Engineer: The target is a DUF3107 domain-containing protein: MDVKIGVTDSNRELVVSSASQPDEIEALVAKSLEDPKGTLTLVDDKGRRVIVPSARIAYVEIAPSDTRRVGFAVTA

The starting nanobody, numbered sequentially, is: EVQLVESGGGLVQPGGSLTLSCAASGFPVGSYTMAWYRQAPGKKRELVAGILPSGITIYMDSVKGRFTISRDNAKNSVYLQMNSLRAEDTAVYYCATSPRYVIFRYEPENMLWGQGTLVTVSS

Structure prediction before any mutation:
């Protein structure tokens, strides 16, 4: 799955291809949001570490790597 | 159609308590991050608390220990229990979600918002 991170004061969106479960990513992101002096560290599927200061995180999206055709649907 | 409707706001004395409700329609609240924001006069809208699909909750420092967010999937509703209220908690409170983001702090685009409910904390 892809973890997409929006960074404040930047047009760039970081994308991390992760083998972790969505719940694991949620826990990491929640912890970093409650610690504004800390960091979010994700490891991609090649073992590379992506480190983002917690205060710089504007948003996080968890998405399937190649299924953007459906997007996020909310129907009655 | 998708909709969020807040309720439960009102006038309360300092030290008092209120419970806000957010009724969602058109989508299941358990599948998306649900959040409460507030906007005080002359200030930007700020995140207060959130609950993620996994059930993990997030609180900003200003409300931690005093506010509790919860979710009832059967009623498709989210609640904010506010205790030990202070004058600085006076604001319009908004229920919000994103069809896209699991975490949102600074009002990213494409948020679904309710119309808001006013909470006034005054002697």
């Amino acid at each position: 799955m892809d973890v997409k991170i929006g960074v404040t004061d930047s047009n760039r969106e970081l994308v991390v291809s992760s083998a972790s479960q969505p719940d694991e990513i949620e826990a990491l992101v929640a912890k970093s949001l409650e610690d504004p002096k800390g960091t979010l560290t994700l490891v991609d599927d090649k073992g590379r570490r992506v480190i983002v200061p917690s205060a710089r995180i504007a948003y996080v999206e968890i998405a399937p790597s190649d299924t953007r055709r459906v997007g996020f649907a909310v129907t009655a | 159609e998708v909709q969020l409707v807040e309720s439960g706001g009102g006038l309360v004395q300092p030290g008092g308590s209120l419970t806000l409700s957010c009724a969602a329609s058109g989508f299941p609240v358990g599948s998306y991050t649900m959040a409460w924001y507030r906007q005080a006069p002359g200030k930007k809208r700020e995140l207060v608390a959130g609950i993620l699909p996994s059930g993990i909750t997030i609180y900003m420092d200003s409300v931690k220990g005093r506010f509790t967010i919860s979710r009832d999937n059967a009623k498709n509703s989210v609640y904010l229990q506010m205790n030990s209220l202070r004058a600085e908690d006076t604001a319009v409170y908004y229920c919000a979600t994103s069809p896209r983001y699991v975490i949102f702090r600074y009002e990213p685009e494409n948020m679904l918002w309710g119309q808001g409910t006013l909470v006034t904390v005054s002697s």

Analyst: All structures and binding effects here are computed predictions, not experimental measurements.

Engineer: The first trial changes S to K at position 54 and P to I at position 99. Binder S54 hydrogen-bonds to target E26, and P99 rests against target F72. Would binding get stronger?

Analyst: No, it is predicted to weaken. No reliable pose emerges, though losing serine's short-range hydrogen bond could contribute.

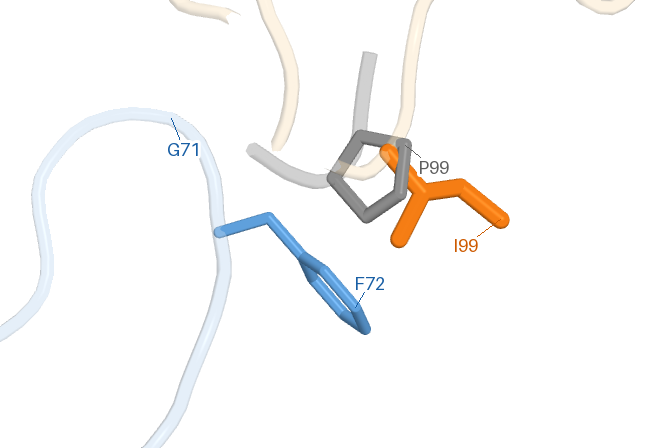
P to I at position 99 near target G71 and F72, with the old side chain gray, the new orange and target residues blue. Only one of the repeated predictions is pictured each time, with dashes for its possible hydrogen bonds; the text follows the consensus of the predictions, so the two can differ.

Engineer: Next come I to Q at position 56 and P to L at position 108. The isoleucine contacts target A27, and the proline grazes target Y59. Is binding preserved, improved or reduced?

Analyst: Preserved, in the prediction, so the parent stays. Q56 meets target A30 and L108 lies against target Y59, without evident benefit.

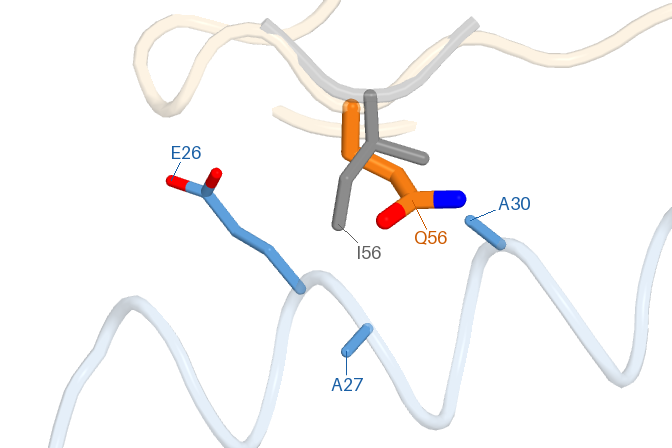
I to Q at position 56, with target E26, A27 and A30.

Engineer: What do Y to Q at position 32 and P to Y at position 99 do to binding? Both original residues touch target F72.

Analyst: Nothing notable; predicted binding holds steady, and the parent stays. Neither replacement keeps a stable contact, suggesting these two contacts are dispensable here.

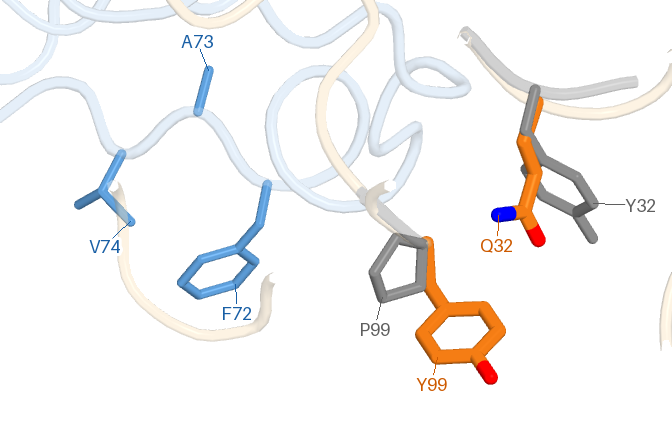
Y to Q at position 32 and P to Y at position 99, with target F72 and V74.

Engineer: Take Y to R at position 101, R to P at position 105 and Y to G at position 106. Y101 lies along target residues 59 to 61, R105 hydrogen-bonds to the target backbone at S54 and A58, and Y106 touches target T8 and A58. Where does this variant stand?

Analyst: Level with the parent in predicted binding, and not kept. The pose moves, R101 only brushes the target and G106 loses contact. P105 settles against target L33, I57 and A58, perhaps compensating.

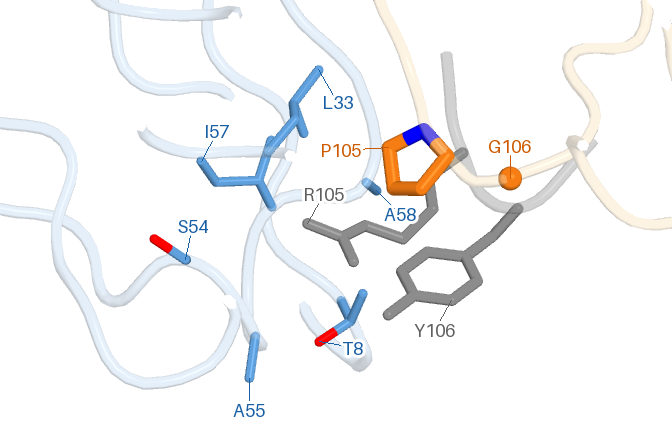
R to P at position 105 and Y to G at position 106, with target T8, L33 and A58.

Engineer: Would F to Y at position 27, L to Y at position 52 and P to L at position 53 improve our hit? F27 has no stable contact, while L52 meets target E26 and P53 skims it.

Analyst: No, a predicted setback, with no dependable pose. Two larger neighbours might crowd CDR2 against the target helix.

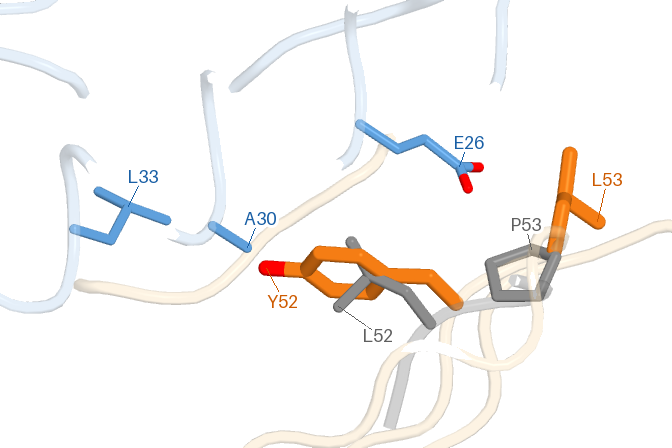
L to Y at position 52 and P to L at position 53, with target E26, A30 and L33.

Engineer: Suppose the binder carries G to R at position 26, L to I at position 52 and R to F at position 105. G26 lacks a steady contact, L52 touches target E26, and R105 bonds to the target backbone. Would binding strengthen?

Analyst: No, it is expected to weaken instead. The pose is too uncertain to show why.

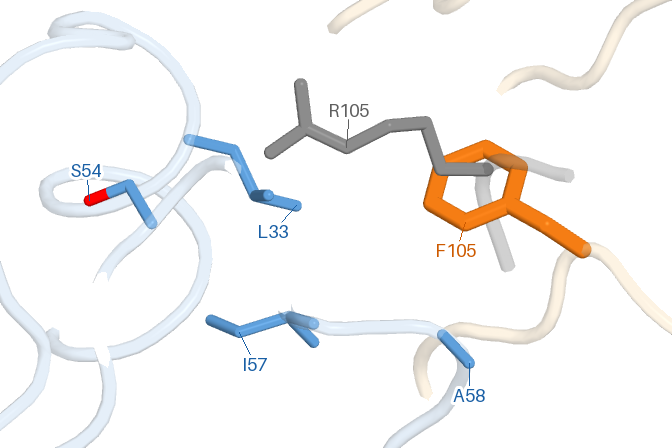
R to F at position 105, with target L33, S54 and A58.

Engineer: Now R to N at position 100, I to Y at position 103 and Y to W at position 106. R100 forms salt bridges with target E13 and E61, I103 nestles among target V29, L33 and V60, and Y106 meets target T8 and A58. Is binding preserved, improved or reduced?

Analyst: Reduced, by prediction, with no trustworthy pose. Asparagine gives up the positive charge, and tyrosine may fit the aliphatic patch poorly.

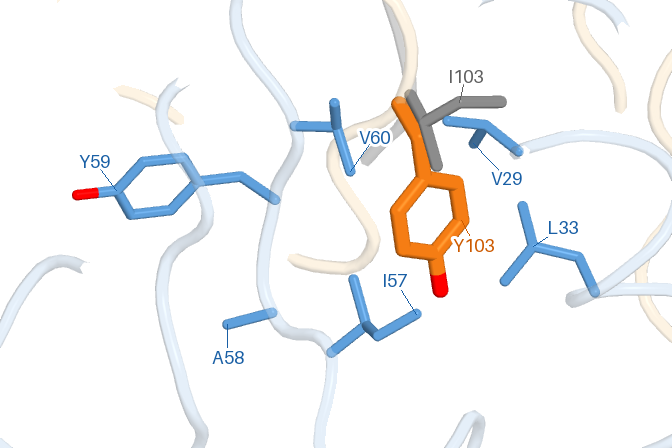
I to Y at position 103, with target V29, L33 and V60.

Engineer: What do L to F at position 52, I to L at position 58 and R to P at position 105 do? L52 contacts target E26, I58 contacts target A30 and E34, and R105 bonds to the target backbone.

Analyst: They greatly strengthen predicted binding, and this becomes the parent. F52 spans target E26, V29 and A30, L58 keeps the old contacts, and F104 now meets target Y59. P105 loses the hydrogen bonds and only grazes target L33, I57 and A58. Phenylalanine may cover the helix better while proline stiffens CDR3, but no edit is isolated.

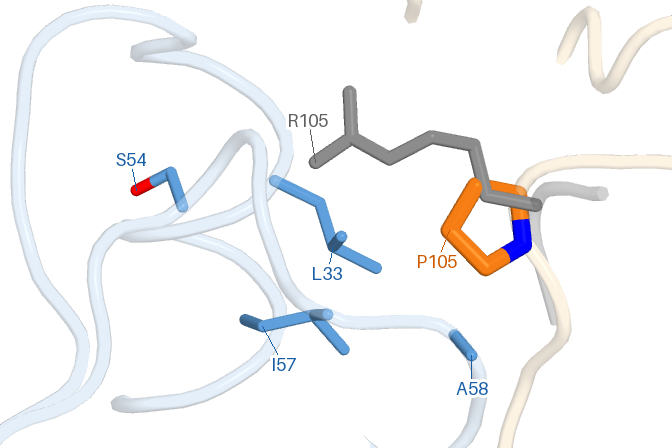
R to P at position 105, with target L33, I57 and A58.

Engineer: Where do F to N at position 104 and P to G at position 105 leave us? F104 leans on target Y59, and P105 has those light contacts.

Analyst: Behind the parent, as modelled. N104 merely brushes target T8 and I57, G105 disengages, and the shifted pose loses the backbone bond from I103 to target V60. Removing a ring while adding flexibility probably loosens the loop.

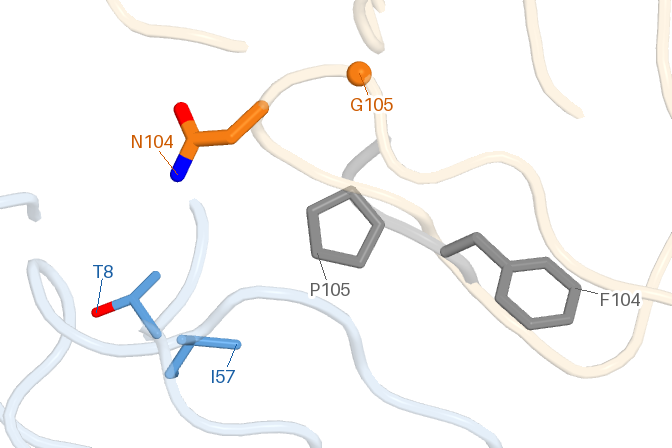
F to N at position 104 and P to G at position 105 near target T8 and I57, with the old binder overlaid on the new pose.

Engineer: Would G to L at position 26 and I to L at position 56 improve our hit? G26 has no lasting contact, and I56 sits on target E26 and A27.

Analyst: No, a large predicted setback. L26 finds no partner, and L56 retains only target A27. The binder shifts, and its S54 loses target D23 and a backbone bond to target E26. Side-chain shape at 56 may help seat CDR2, although glutamine is tolerated in the earlier parent.

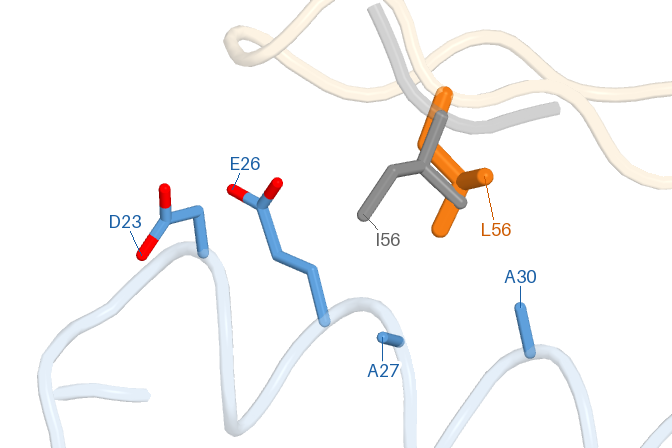
I to L at position 56, with target D23, E26 and A27.

Engineer: With P to H at position 53 and T to E at position 57, would binding get stronger? P53 skims target E26, and T57 skims target A30 and E34.

Analyst: No, computed binding weakens. H53 gains a hydrogen bond to target E26, but binder S54 loses its backbone bond there. E57 keeps the light contacts, possibly placing an unwelcome negative charge near target E34.

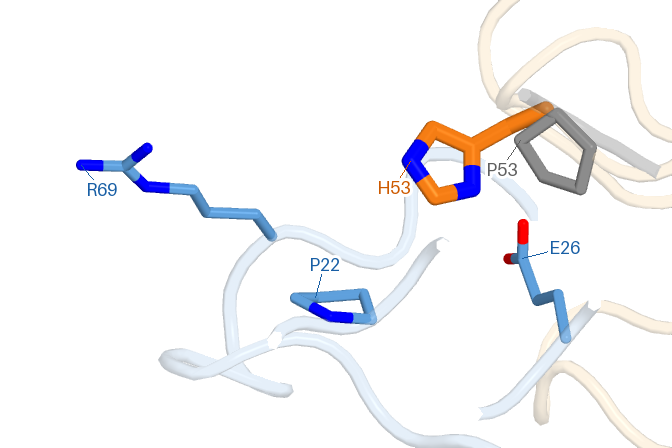
P to H at position 53, with target P22, E26 and R69.

Engineer: Next are Y to V at position 101 and F to Y at position 104. Y101 now only grazes target V60 and E61, while F104 contacts target Y59. Is binding preserved, improved or reduced?

Analyst: Improved, in the prediction, and both edits carry forward. V101 makes a backbone hydrogen bond with target I62, Y104 keeps target Y59, and P105 closes onto target A58. Valine favors extended backbones and may help pair with the target strand, though either edit could contribute.

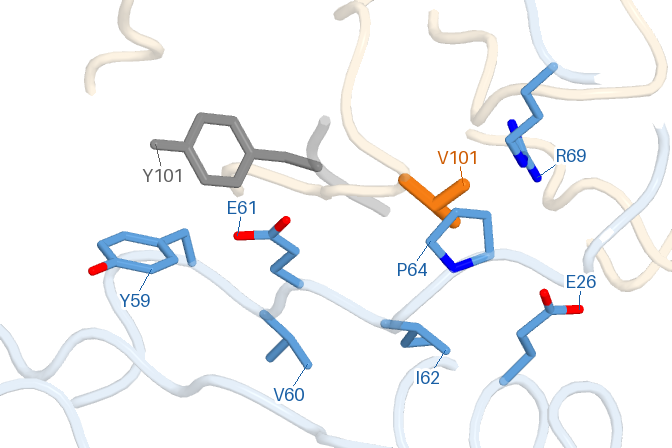
Y to V at position 101, with target V60, E61 and I62.

Engineer: What do T to I at position 57 and P to I at position 105 do? T57 brushes target A30 and E34, and P105 rests on target L33 and A58.

Analyst: They sharply weaken predicted binding. Both replacements keep those contacts, and I105 even adds a backbone bond to target A58. However, F52 loses target V29 and I103 loses target L33, so proline may matter by positioning its neighbours.

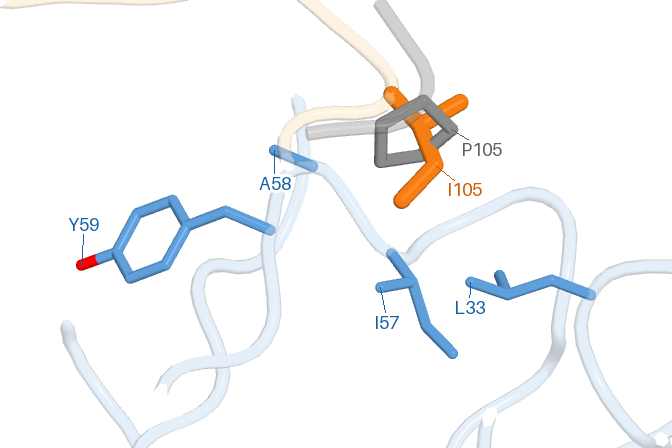
P to I at position 105, with target L33 and A58.

Engineer: Consider V to T at position 102 and N to D at position 110. V102 contacts target Y59 and E61, and N110 grazes target V74. Where does this variant stand?

Analyst: Level with the parent, as computed, and not adopted. T102 hydrogen-bonds to the target backbone at V60 and I62, while D110 stays peripheral. Threonine's valine-like shape probably fits, with lost contacts elsewhere offsetting the gains.

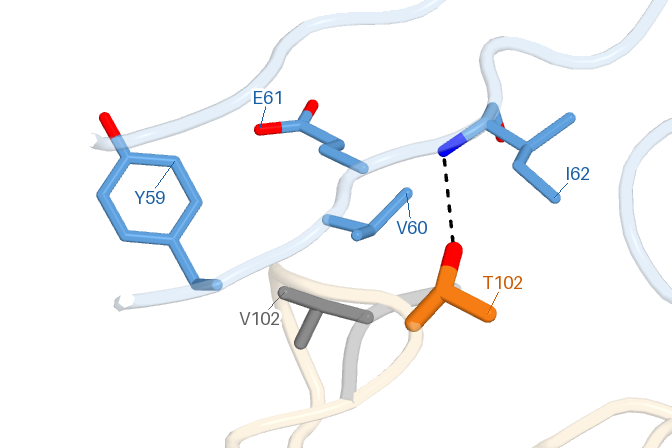
V to T at position 102, with target V60 and I62.

Engineer: Would F to Y at position 52, Y to E at position 59 and V to Y at position 101 improve our hit? F52 touches target E26 and V29. The backbones of binder Y59 and V101 bond to target E34 and I62, respectively.

Analyst: No, a major predicted setback. Y52 loses target V29, and Y101 trades its backbone bond for glancing contacts. E59 keeps its bond but may repel target E34. Any of these could hurt.

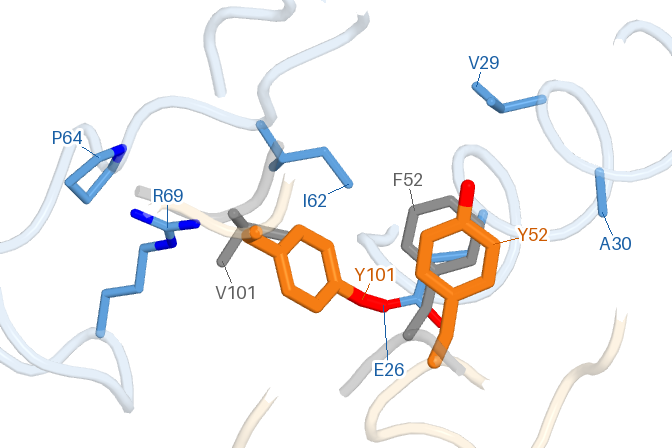
V to Y at position 101 and F to Y at position 52, with target E26, V29 and I62.

Engineer: With S to V at position 98 and R to H at position 100, would binding strengthen? S98 brushes target F72, and R100 forms a salt bridge with target E61.

Analyst: No, it is predicted to weaken greatly. The binder repositions, V98 loses contact and H100 meets target P64 instead. Shorter and mostly neutral, histidine probably cannot replace arginine's charge pairing.

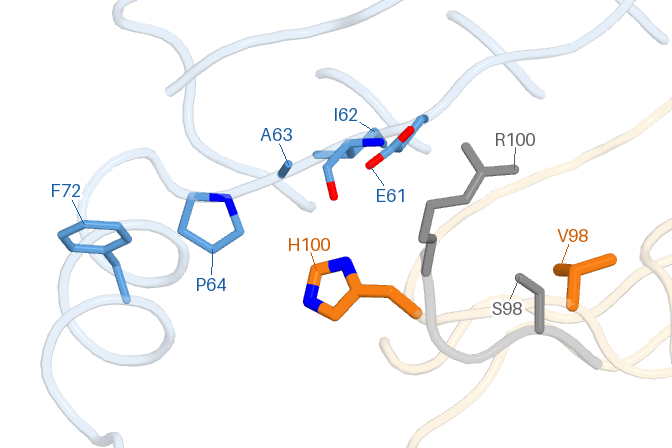
R to H at position 100 and S to V at position 98, with target E61, P64 and F72.

Engineer: Then L to M at position 58 and V to M at position 102. L58 touches target A30 and E34, and V102 touches target Y59 and E61. Is binding preserved, improved or reduced?

Analyst: Much reduced, as modelled. M58 adds target L33, but the pose changes, M102 disengages and P105 loses its packing. Position 102 may need a compact, branched side chain.

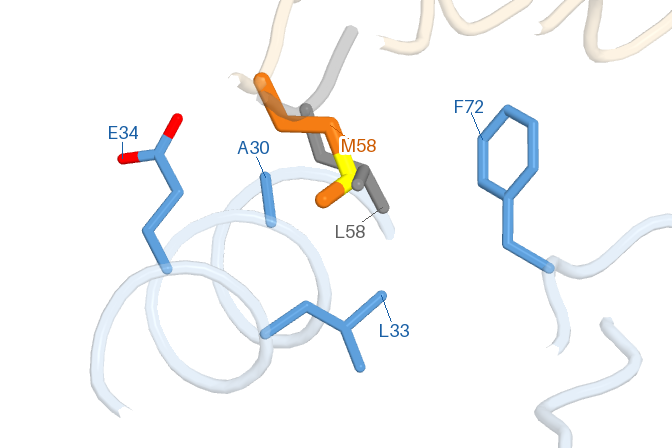
L to M at position 58, with target A30, L33 and E34.

Engineer: What do S to A at position 31 and Y to H at position 104 do? S31 has no stable contact, and Y104 lies against target Y59.

Analyst: They weaken predicted binding substantially. A31 stays unengaged. H104 still meets target Y59 and adds a bond to the backbone of target A58, but binder F52, I56 and V102 each lose packing. A larger, less polar ring may support the interface better.

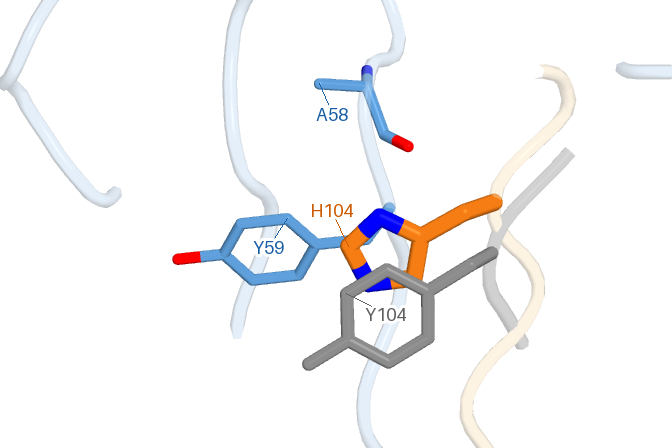
Y to H at position 104, with target A58 and Y59.

Engineer: Which design is best overall?

Analyst: The current parent, carrying F52, L58, V101, Y104 and P105. It is predicted to bind far better than the start, with moderate confidence in its interface: EVQLVESGGGLVQPGGSLTLSCAASGFPVGSYTMAWYRQAPGKKRELVAGIFPSGITLYMDSVKGRFTISRDNAKNSVYLQMNSLRAEDTAVYYCATSPRVVIYPYEPENMLWGQGTLVTVSS

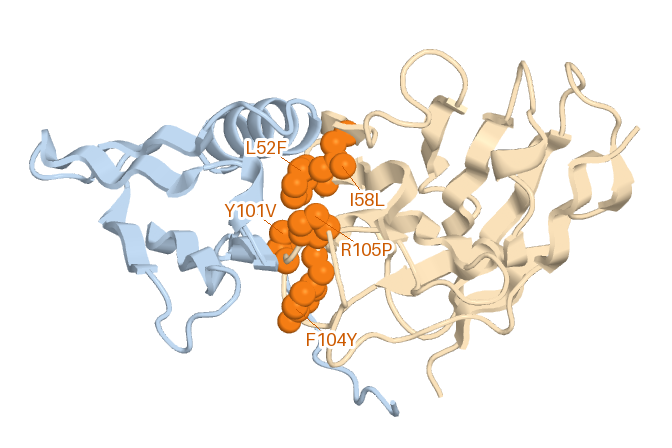
The final complex, with the target pale blue, the binder pale orange and changed side chains as orange spheres.

Engineer: What does this target want from a binder?

Analyst: The edits come in groups, so individual preferences are inferences. Along the target helix, the predictions favor phenylalanine at binder position 52, a small hydrogen-bonding residue at 54 for target E26, and branched hydrophobic residues at 56 and 58. Along the strand, they favor arginine at 100 for target E61, compact branched residues at 101 and 102, isoleucine at 103 for target L33, phenylalanine or tyrosine at 104 for target Y59, and proline at 105.

They disfavor acidic residues near target E34, tyrosine at 52, a long side chain at 102, and giving up the charge at 100 or the proline at 105. Extra hydrogen bonds bring no predicted gain on their own when the surrounding fit suffers.